# Mutating a minibinder against a NadR/Ttd14 AAA domain protein

The target is a NadR/Ttd14 AAA domain-containing protein from Erwiniaceae.

Target sequence: MSQITSIAFEGMPFTGKTSALKALLHSGFCRHYIPETIVDVTDGQSAQLNDYYKHLAALEQRKKGHHCLIDRSPLSTWVVDQVEPRPFFCSEYLSSIDAIIVFTDAQDNISFPSMSCHSDPSPWMRKENIVKMKSLYEWVCQNGYFRQVPAYSFNSSLFTENSLAKLVQLIDTIRSKK

Starting binder: MTPEELRKLSAKEVLKYFGKNPEKLIDKEMQKILTAAMIEVDSKSGKNKKRVETLKSAYADMQ

A model of the two together, with the target as the first chain:
Amino acid sequence: MSQITSIAFEGMPFTGKTSALKALLHSGFCRHYIPETIVDVTDGQSAQLNDYYKHLAALEQRKKGHHCLIDRSPLSTWVVDQVEPRPFFCSEYLSSIDAIIVFTDAQDNISFPSMSCHSDPSPWMRKENIVKMKSLYEWVCQNGYFRQVPAYSFNSSLFTENSLAKLVQLIDTIRSKK
Amino acid sequence: MTPEELRKLSAKEVLKYFGKNPEKLIDKEMQKILTAAMIEVDSKSGKNKKRVETLKSAYADMQ
């Protein structure tokens, strides 16, 4: 028996997270998904507003009886806050999330070196931040949860032809827990 | 700032305030104020009708 769940996909950039969400949507496995980005309308304060909106959107999907998948969560905000300290993280917005899947990708090491040279990039793309942010995600996976939300590791680079089926199996396992 | 003071601000000023003070959103009255401001900004822009629908539904549930 599955329960209505909201699952957030997390991880470093270029781990295949967004592509996996889109693939699940196009295959018909997922009909309700909350995207990563809301248009920034203020002086770089969009992370808190995005987290709040996604929290409300996830609550509305649960009210309608829908499973949903969410592209990033307050965990992303917390990870960024550790490398560029600002009071943007709000743990309250995790209350609509039943589980986190952290995407790990051995190929992300190849992608990140080629992008780390950009002047004034986002926190995700800065060379000095990448190692620390990866270690924070690894710590969350090793811990098995973040702020009482269960966290699961998914290695998208492992054995590529079956990756989507393994992701579906993980999601089904999460949805069947009580 | 108090809820009374926030209600005197423009919607964009409210968004900026909560962007810098996210811990204030533990308070349900503050959530109502923020949500109303988000509805106003998104409605005027016309860019994201689904987001406006979600925000309006959530705002109604806060009443």
């Amino acid at each position: 028996m599955s329960q209505i769940t909201s699952i957030a996909f997390e991880g470093m950039p270029f781990t295949g997270k967004t592509s996996a969400l889109k693939a699940l949507l196009h295959s018909g496995f997922c009909r309700h998904y909350i995207p990563e980005t809301i248009v920034d309308v203020t002086d770089g304060q969009s992370a808190q507003l995005n987290d709040y909106y996604k929290h409300l959107a996830a609550l509305e999907q649960r009210k309608k009886g829908h499973h949903c998948l969410i592209d990033r969560s307050p965990l992303s905000t917390w990870v960024v806050d550790q490398v560029e300290p600002r009071p943007f993280f709000c743990s309250e917005y995790l209350s609509s999330i039943d589980a986190i899947i952290v995407f790990t990708d051995a190929q992300d090491n190849i992608s990140f070196p080629s992008m780390s040279c950009h002047s004034d990039p986002s926190p995700w793309m800065r060379k000095e931040n990448i190692v620390k942010m990866k270690s924070l995600y690894e710590w969350v996976c090793q811990n098995g949860y973040f702020r009482q939300v269960p966290a699961y590791s998914f290695n998208s680079s492992l054995f590529t032809e079956n990756s989507l089926a393994k992701l579906v199996q993980l999601i089904d396992t999460i949805r069947s827990k009580k | 700032m108090t809820p009374e003071e926030l209600r005197k601000l423009s919607a964009k000023e409210v968004l900026k305030y909560f962007g810098k003070n996210p811990e204030k959103l533990i308070d349900k009255e503050m959530q109502k104020i923020l949500t109303a401001a988000m509805i106003e900004v998104d409605s005027k822009s016309g860019k994201n009708k689904k987001r406006v629908e979600t925000l309006k539904s959530a705002y109604a549930d806060m009443q």

Every structure and binding outcome here is computed, with nothing measured experimentally.

## p.Gln31Glu

Q: Does p.Gln31Glu make the binder stick better to the target?

A: No, predicted binding worsens. In binder helix 3, Gln31 rests against target Tyr52 and shares a backbone hydrogen bond with it. Glutamate has a similar shape but adds a negative charge, and the variant cannot be placed reliably, so the cause is uncertain. The starting design remains the reference, our best so far.

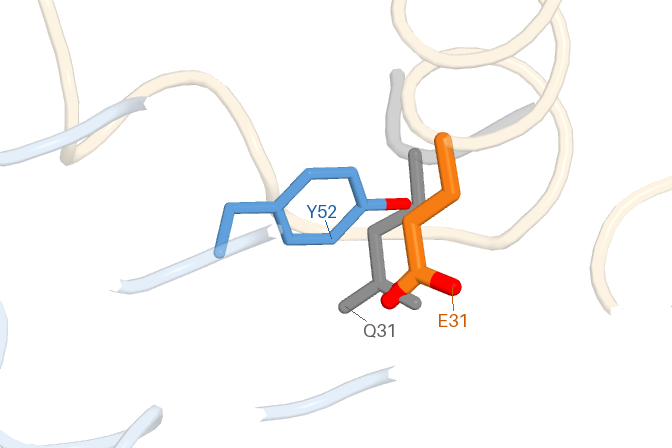
Binder p.Gln31Glu beside target Tyr52, with the old side chain gray, the new one orange and the target blue. Dashes in these pictures mark polar contacts in a single prediction; the text follows the consensus of the predictions, so the two can differ.

## p.Gln31Asn, p.Leu55Ile and p.Ala58Lys

Q: Do p.Gln31Asn, p.Leu55Ile and p.Ala58Lys make a better or a worse binder?

A: A far worse one, by prediction, with no dependable binding position. Besides shortening residue 31, these mutations alter helix 4, where Leu55 meets target Tyr53 and Ala58 meets target Leu56 and Glu60. Lysine may crowd that spot, but no single mutation can be blamed.

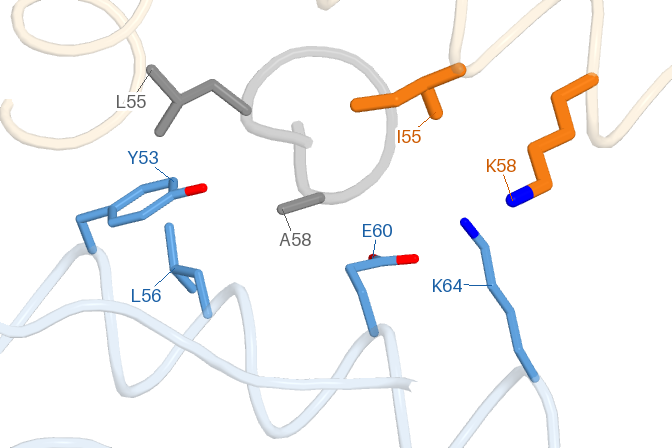
Binder p.Leu55Ile and p.Ala58Lys overlaid on the reference pose, near target Tyr53, Leu56, Glu60 and Lys64.

## p.Gly19Ala, p.Gln31Glu and p.Asp42Phe

Q: After p.Gly19Ala, p.Gln31Glu and p.Asp42Phe, how well does this design bind?

A: Better than before, the prediction says. Ala19 in helix 2 keeps the backbone hydrogen bond to target Gln48 and adds packing against target Leu49. In helix 3, Phe42 reaches target Val41 where aspartate had no steady partner, while Glu31 only grazes target Tyr52.

Since p.Gln31Glu hurt alone, the gain plausibly comes from one or both of its nonpolar companions. All three mutations enter the reference.

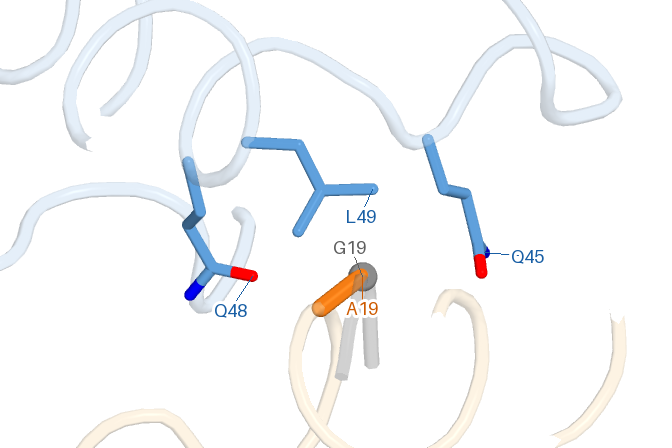
Binder p.Gly19Ala with target Gln45, Gln48 and Leu49.

## p.Ala58Val

Q: Does p.Ala58Val tighten the binder's grip?

A: No, computed binding weakens. Valine touches target Leu56 as alanine does, but binder Thr35 loses its hydrogen bond to target Tyr52, and binder Arg51 leaves target Ile38. The branched side chain may nudge helix 4 out of place.

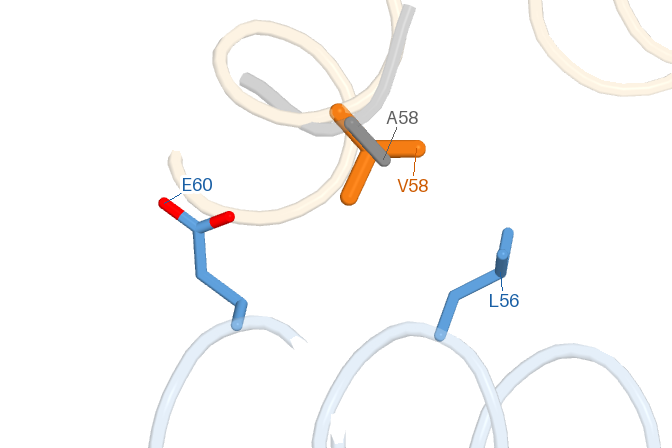
Binder p.Ala58Val with target Leu56 and Glu60.

## p.Asp61Leu

Q: Is the binder better or worse with p.Asp61Leu?

A: Worse, as modelled. Asp61 in helix 4 sits near the like-charged target Glu60 but forms a salt bridge with target Lys63. Leucine merely brushes Lys63, and contacts with target Val41 and Ile38 also disappear. The salt bridge seems worth more than relief from repulsion.

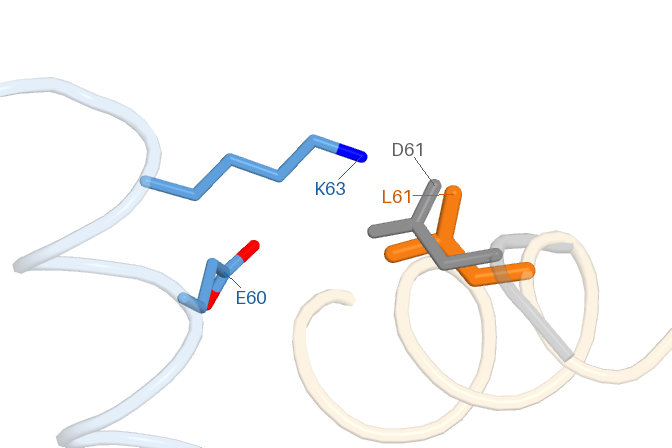
Binder p.Asp61Leu with target Glu60 and Lys63.

## p.Leu15Ile, p.Phe42Lys and p.Arg51Lys

Q: How does binding fare after p.Leu15Ile, p.Phe42Lys and p.Arg51Lys?

A: It is expected to be far weaker, and no convincing complex emerges. In the reference, binder Leu15 and Phe42 both touch target Val41, while Arg51 lies against target Ile38 and Tyr53. Reshaping side chains and adding charge may disturb this nonpolar patch, though the individual effects cannot be separated.

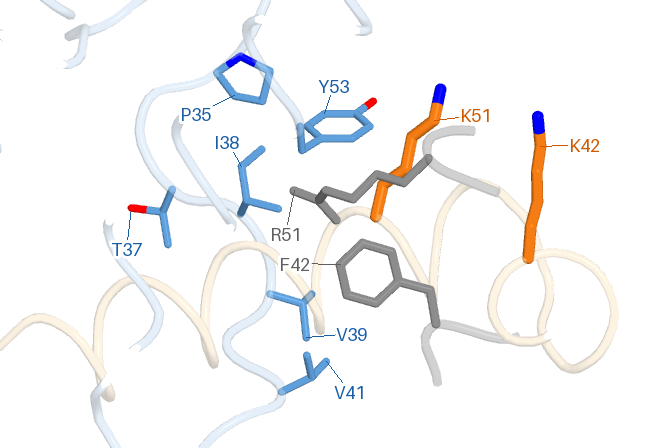
Binder p.Phe42Lys and p.Arg51Lys overlaid on the reference pose, near target Ile38, Val39, Val41 and Tyr53.

## p.Lys20Phe, p.Met38Tyr and p.Arg51Trp

Q: Do p.Lys20Phe, p.Met38Tyr and p.Arg51Trp help the binder stick?

A: No, predicted binding falls sharply. In the reference, Lys20 skims target Gln48, Met38 leans on target Tyr52, and Arg51 meets target Ile38 and Tyr53. Rigid rings may not fit where these flexible chains do, but without a reliable placement we cannot tell which is responsible.

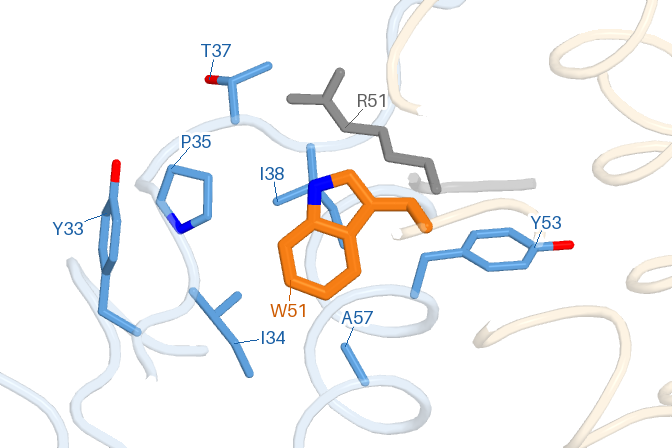
Binder p.Arg51Trp with target residues including Thr37, Ile38 and Tyr53.

## p.Leu15Phe

Q: Does p.Leu15Phe give us a better or a worse binder?

A: A much worse one in the prediction, with no clear docking position. Leu15 in helix 2 nestles against target Val41. Phenylalanine is also hydrophobic, so its larger, flatter shape is the likely problem.

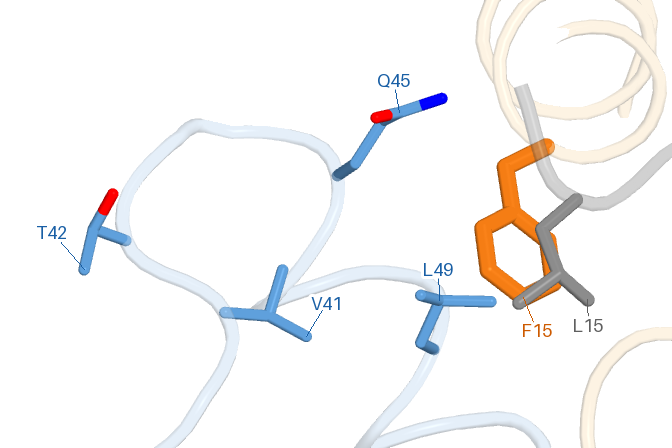
Binder p.Leu15Phe with target Val41, Thr42, Gln45 and Leu49.

## p.Glu31Val, p.Val41Gln and p.Phe42Leu

Q: With p.Glu31Val, p.Val41Gln and p.Phe42Leu in helix 3, how well does the design bind?

A: Less well, by computation. Val31 packs against target Tyr52, and binder Gln41 retains the contact with target Val41. Leu42, however, has no lasting partner, and binder Leu25 loses target Tyr52. These contacts do not single out a cause.

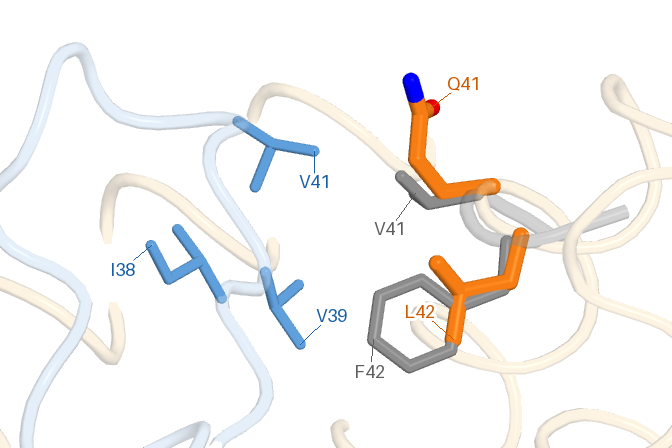
Binder p.Phe42Leu and p.Val41Gln with target Ile38, Val39 and Val41.

## p.Arg51Thr

Q: Does p.Arg51Thr strengthen binding?

A: No, predicted binding stays roughly where it was. Threonine preserves the packing of helix 4 against target Ile38 and Tyr53, suggesting that arginine's charge and length are dispensable. The reference keeps Arg51.

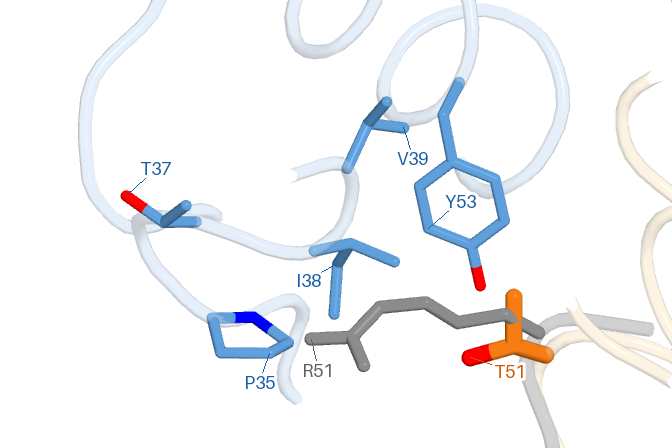
Binder p.Arg51Thr with target residues including Ile38 and Tyr53.

## p.Leu15Ala

Q: Would you expect a better or a worse binder from p.Leu15Ala?

A: The prediction is a worse binder, whose placement is uncertain. Alanine is probably too short to replace leucine against target Val41. Together with the phenylalanine variant, this suggests a narrow size preference.

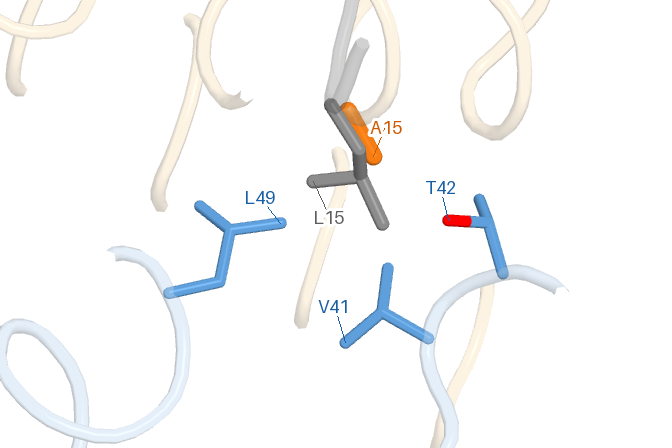
Binder p.Leu15Ala with target Val41, Thr42 and Leu49.

## p.Thr35Val

Q: After p.Thr35Val, how well does the binder hold on?

A: Better than before, as modelled. Thr35 in helix 3 hydrogen-bonds to target Tyr52. Valine swaps the hydroxyl for a methyl and packs against that tyrosine, while binder Glu31 takes up hydrogen bonding to it. This division of labor plausibly suits a residue with a nonpolar ring and a polar tip.

Binder Met38 also gains target Leu49, although Ala19 loses its hydrogen bond and binder residues 41 and 42 leave target Val41. Val35 joins the reference.

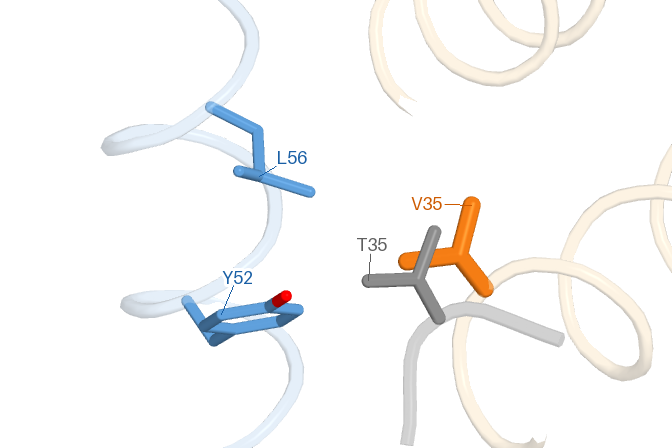
Binder p.Thr35Val with target Tyr52 and Leu56.

## p.Arg51Ile

Q: Does p.Arg51Ile make the binder stick better?

A: No, computed binding is about the same. Arg51 now touches target Thr37 and Tyr53, whereas isoleucine touches Ile38 and Tyr53. Again, packing against Tyr53 seems to matter more than charge. The reference is unchanged.

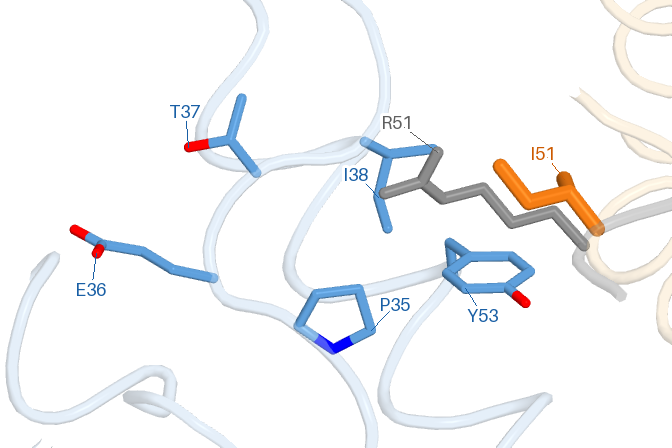
Binder p.Arg51Ile with target residues including Thr37, Ile38 and Tyr53.

## p.Phe42Tyr

Q: Does p.Phe42Tyr turn this into a better or a worse binder?

A: A far worse binder is predicted. The ring exchanges target Val39 for Val41, and binder Lys16, Met38 and Thr54 lose contact with target Thr42, Leu49 and Glu60, respectively. A hydroxyl at the ring's far end may sit poorly against this nonpolar loop.

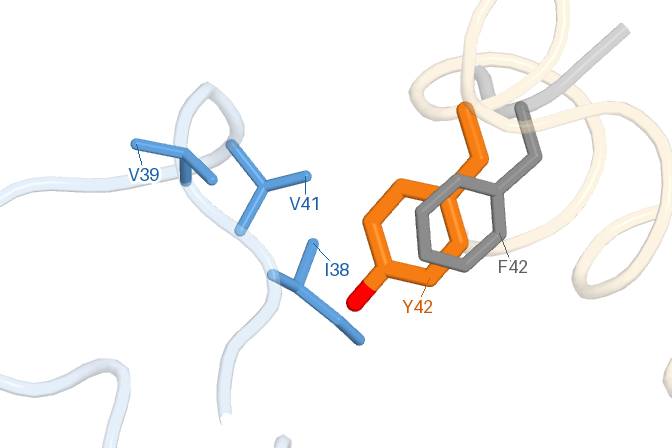
Binder p.Phe42Tyr with target Ile38, Val39 and Val41.

## p.Phe42Ser

Q: How well does the design bind after p.Phe42Ser?

A: About as well as before, by prediction, although serine gives up target Val39. The ring therefore appears optional here. Binder Lys16, Met38 and Thr54 lose the same contacts as with tyrosine, so those losses alone cannot explain that variant's steep decline. Phe42 stays in the reference.

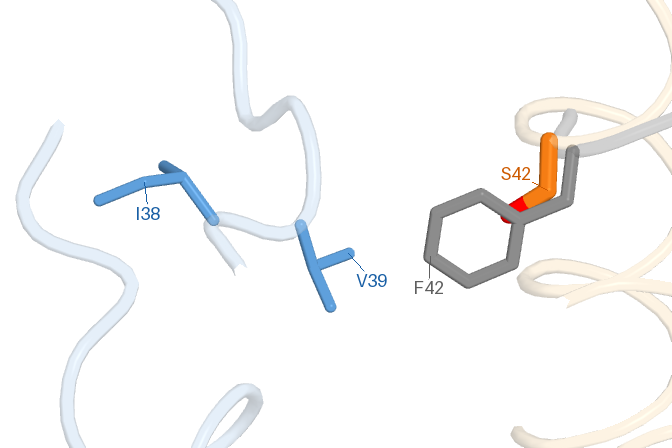
Binder p.Phe42Ser with target Ile38 and Val39.

## p.Glu23Pro

Q: Does p.Glu23Pro help the binder stick to the target?

A: Yes, predicted binding improves greatly. Glu23, in the loop between helices 2 and 3, has no stable partner, whereas Pro23 makes a backbone hydrogen bond with target Tyr93. Binder Leu25 adds packing and a backbone hydrogen bond with target Glu92, and Ala58 regains target Leu56. Proline restricts the backbone and may hold the loop in a shape that fits this surface. The mutation is carried forward.

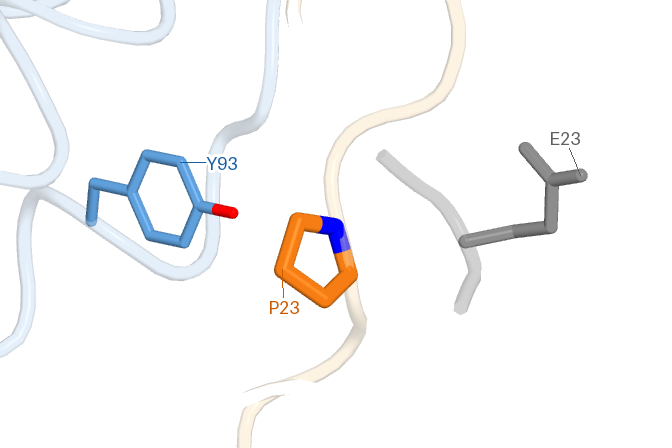
Binder p.Glu23Pro with target Tyr93.

## What this target wants from a binder

The best design overall carries p.Gly19Ala, p.Glu23Pro, p.Gln31Glu, p.Thr35Val and p.Asp42Phe. It is predicted to bind far better than the start, with a confidently modelled interface.

Final binder: MTPEELRKLSAKEVLKYFAKNPPKLIDKEMEKILVAAMIEVFSKSGKNKKRVETLKSAYADMQ

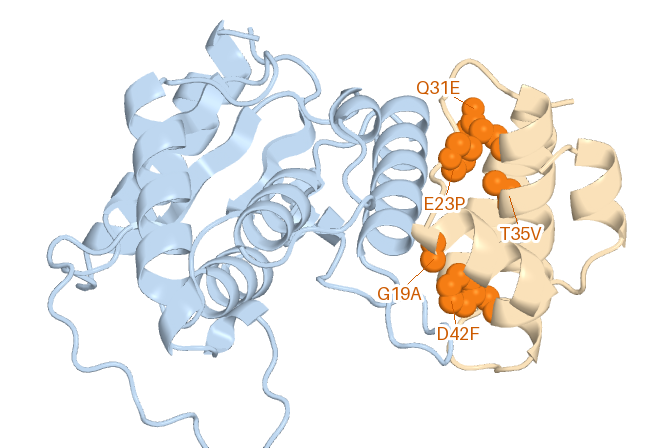
The whole final complex, with the target pale blue, the binder pale orange and side chains that differ from the start as orange spheres.

The predictions favor nonpolar packing along the target helix bearing Leu49, Tyr52, Tyr53 and Leu56. Binder Leu34, Val35 and Met38 gather around Tyr52, with Glu31 supplying a hydrogen bond. Binder Ala19 meets Leu49, Thr54 and Leu55 meet Tyr53, and the small Ala58 fits against Leu56.

Around this center, they favor leucine at binder position 15 against target Val41, aspartate at 61 opposite target Lys63, and proline at 23 in a loop whose backbone engages target Glu92 and Tyr93. Binder position 51 accepts arginine, threonine or isoleucine, and 42 accepts phenylalanine or serine.

They disfavor phenylalanine or alanine at 15, valine at 58, leucine at 61 and tyrosine at 42. Context matters too: glutamate at 31 is unfavorable on its own, yet becomes a hydrogen-bonding partner for target Tyr52 once valine occupies binder position 35.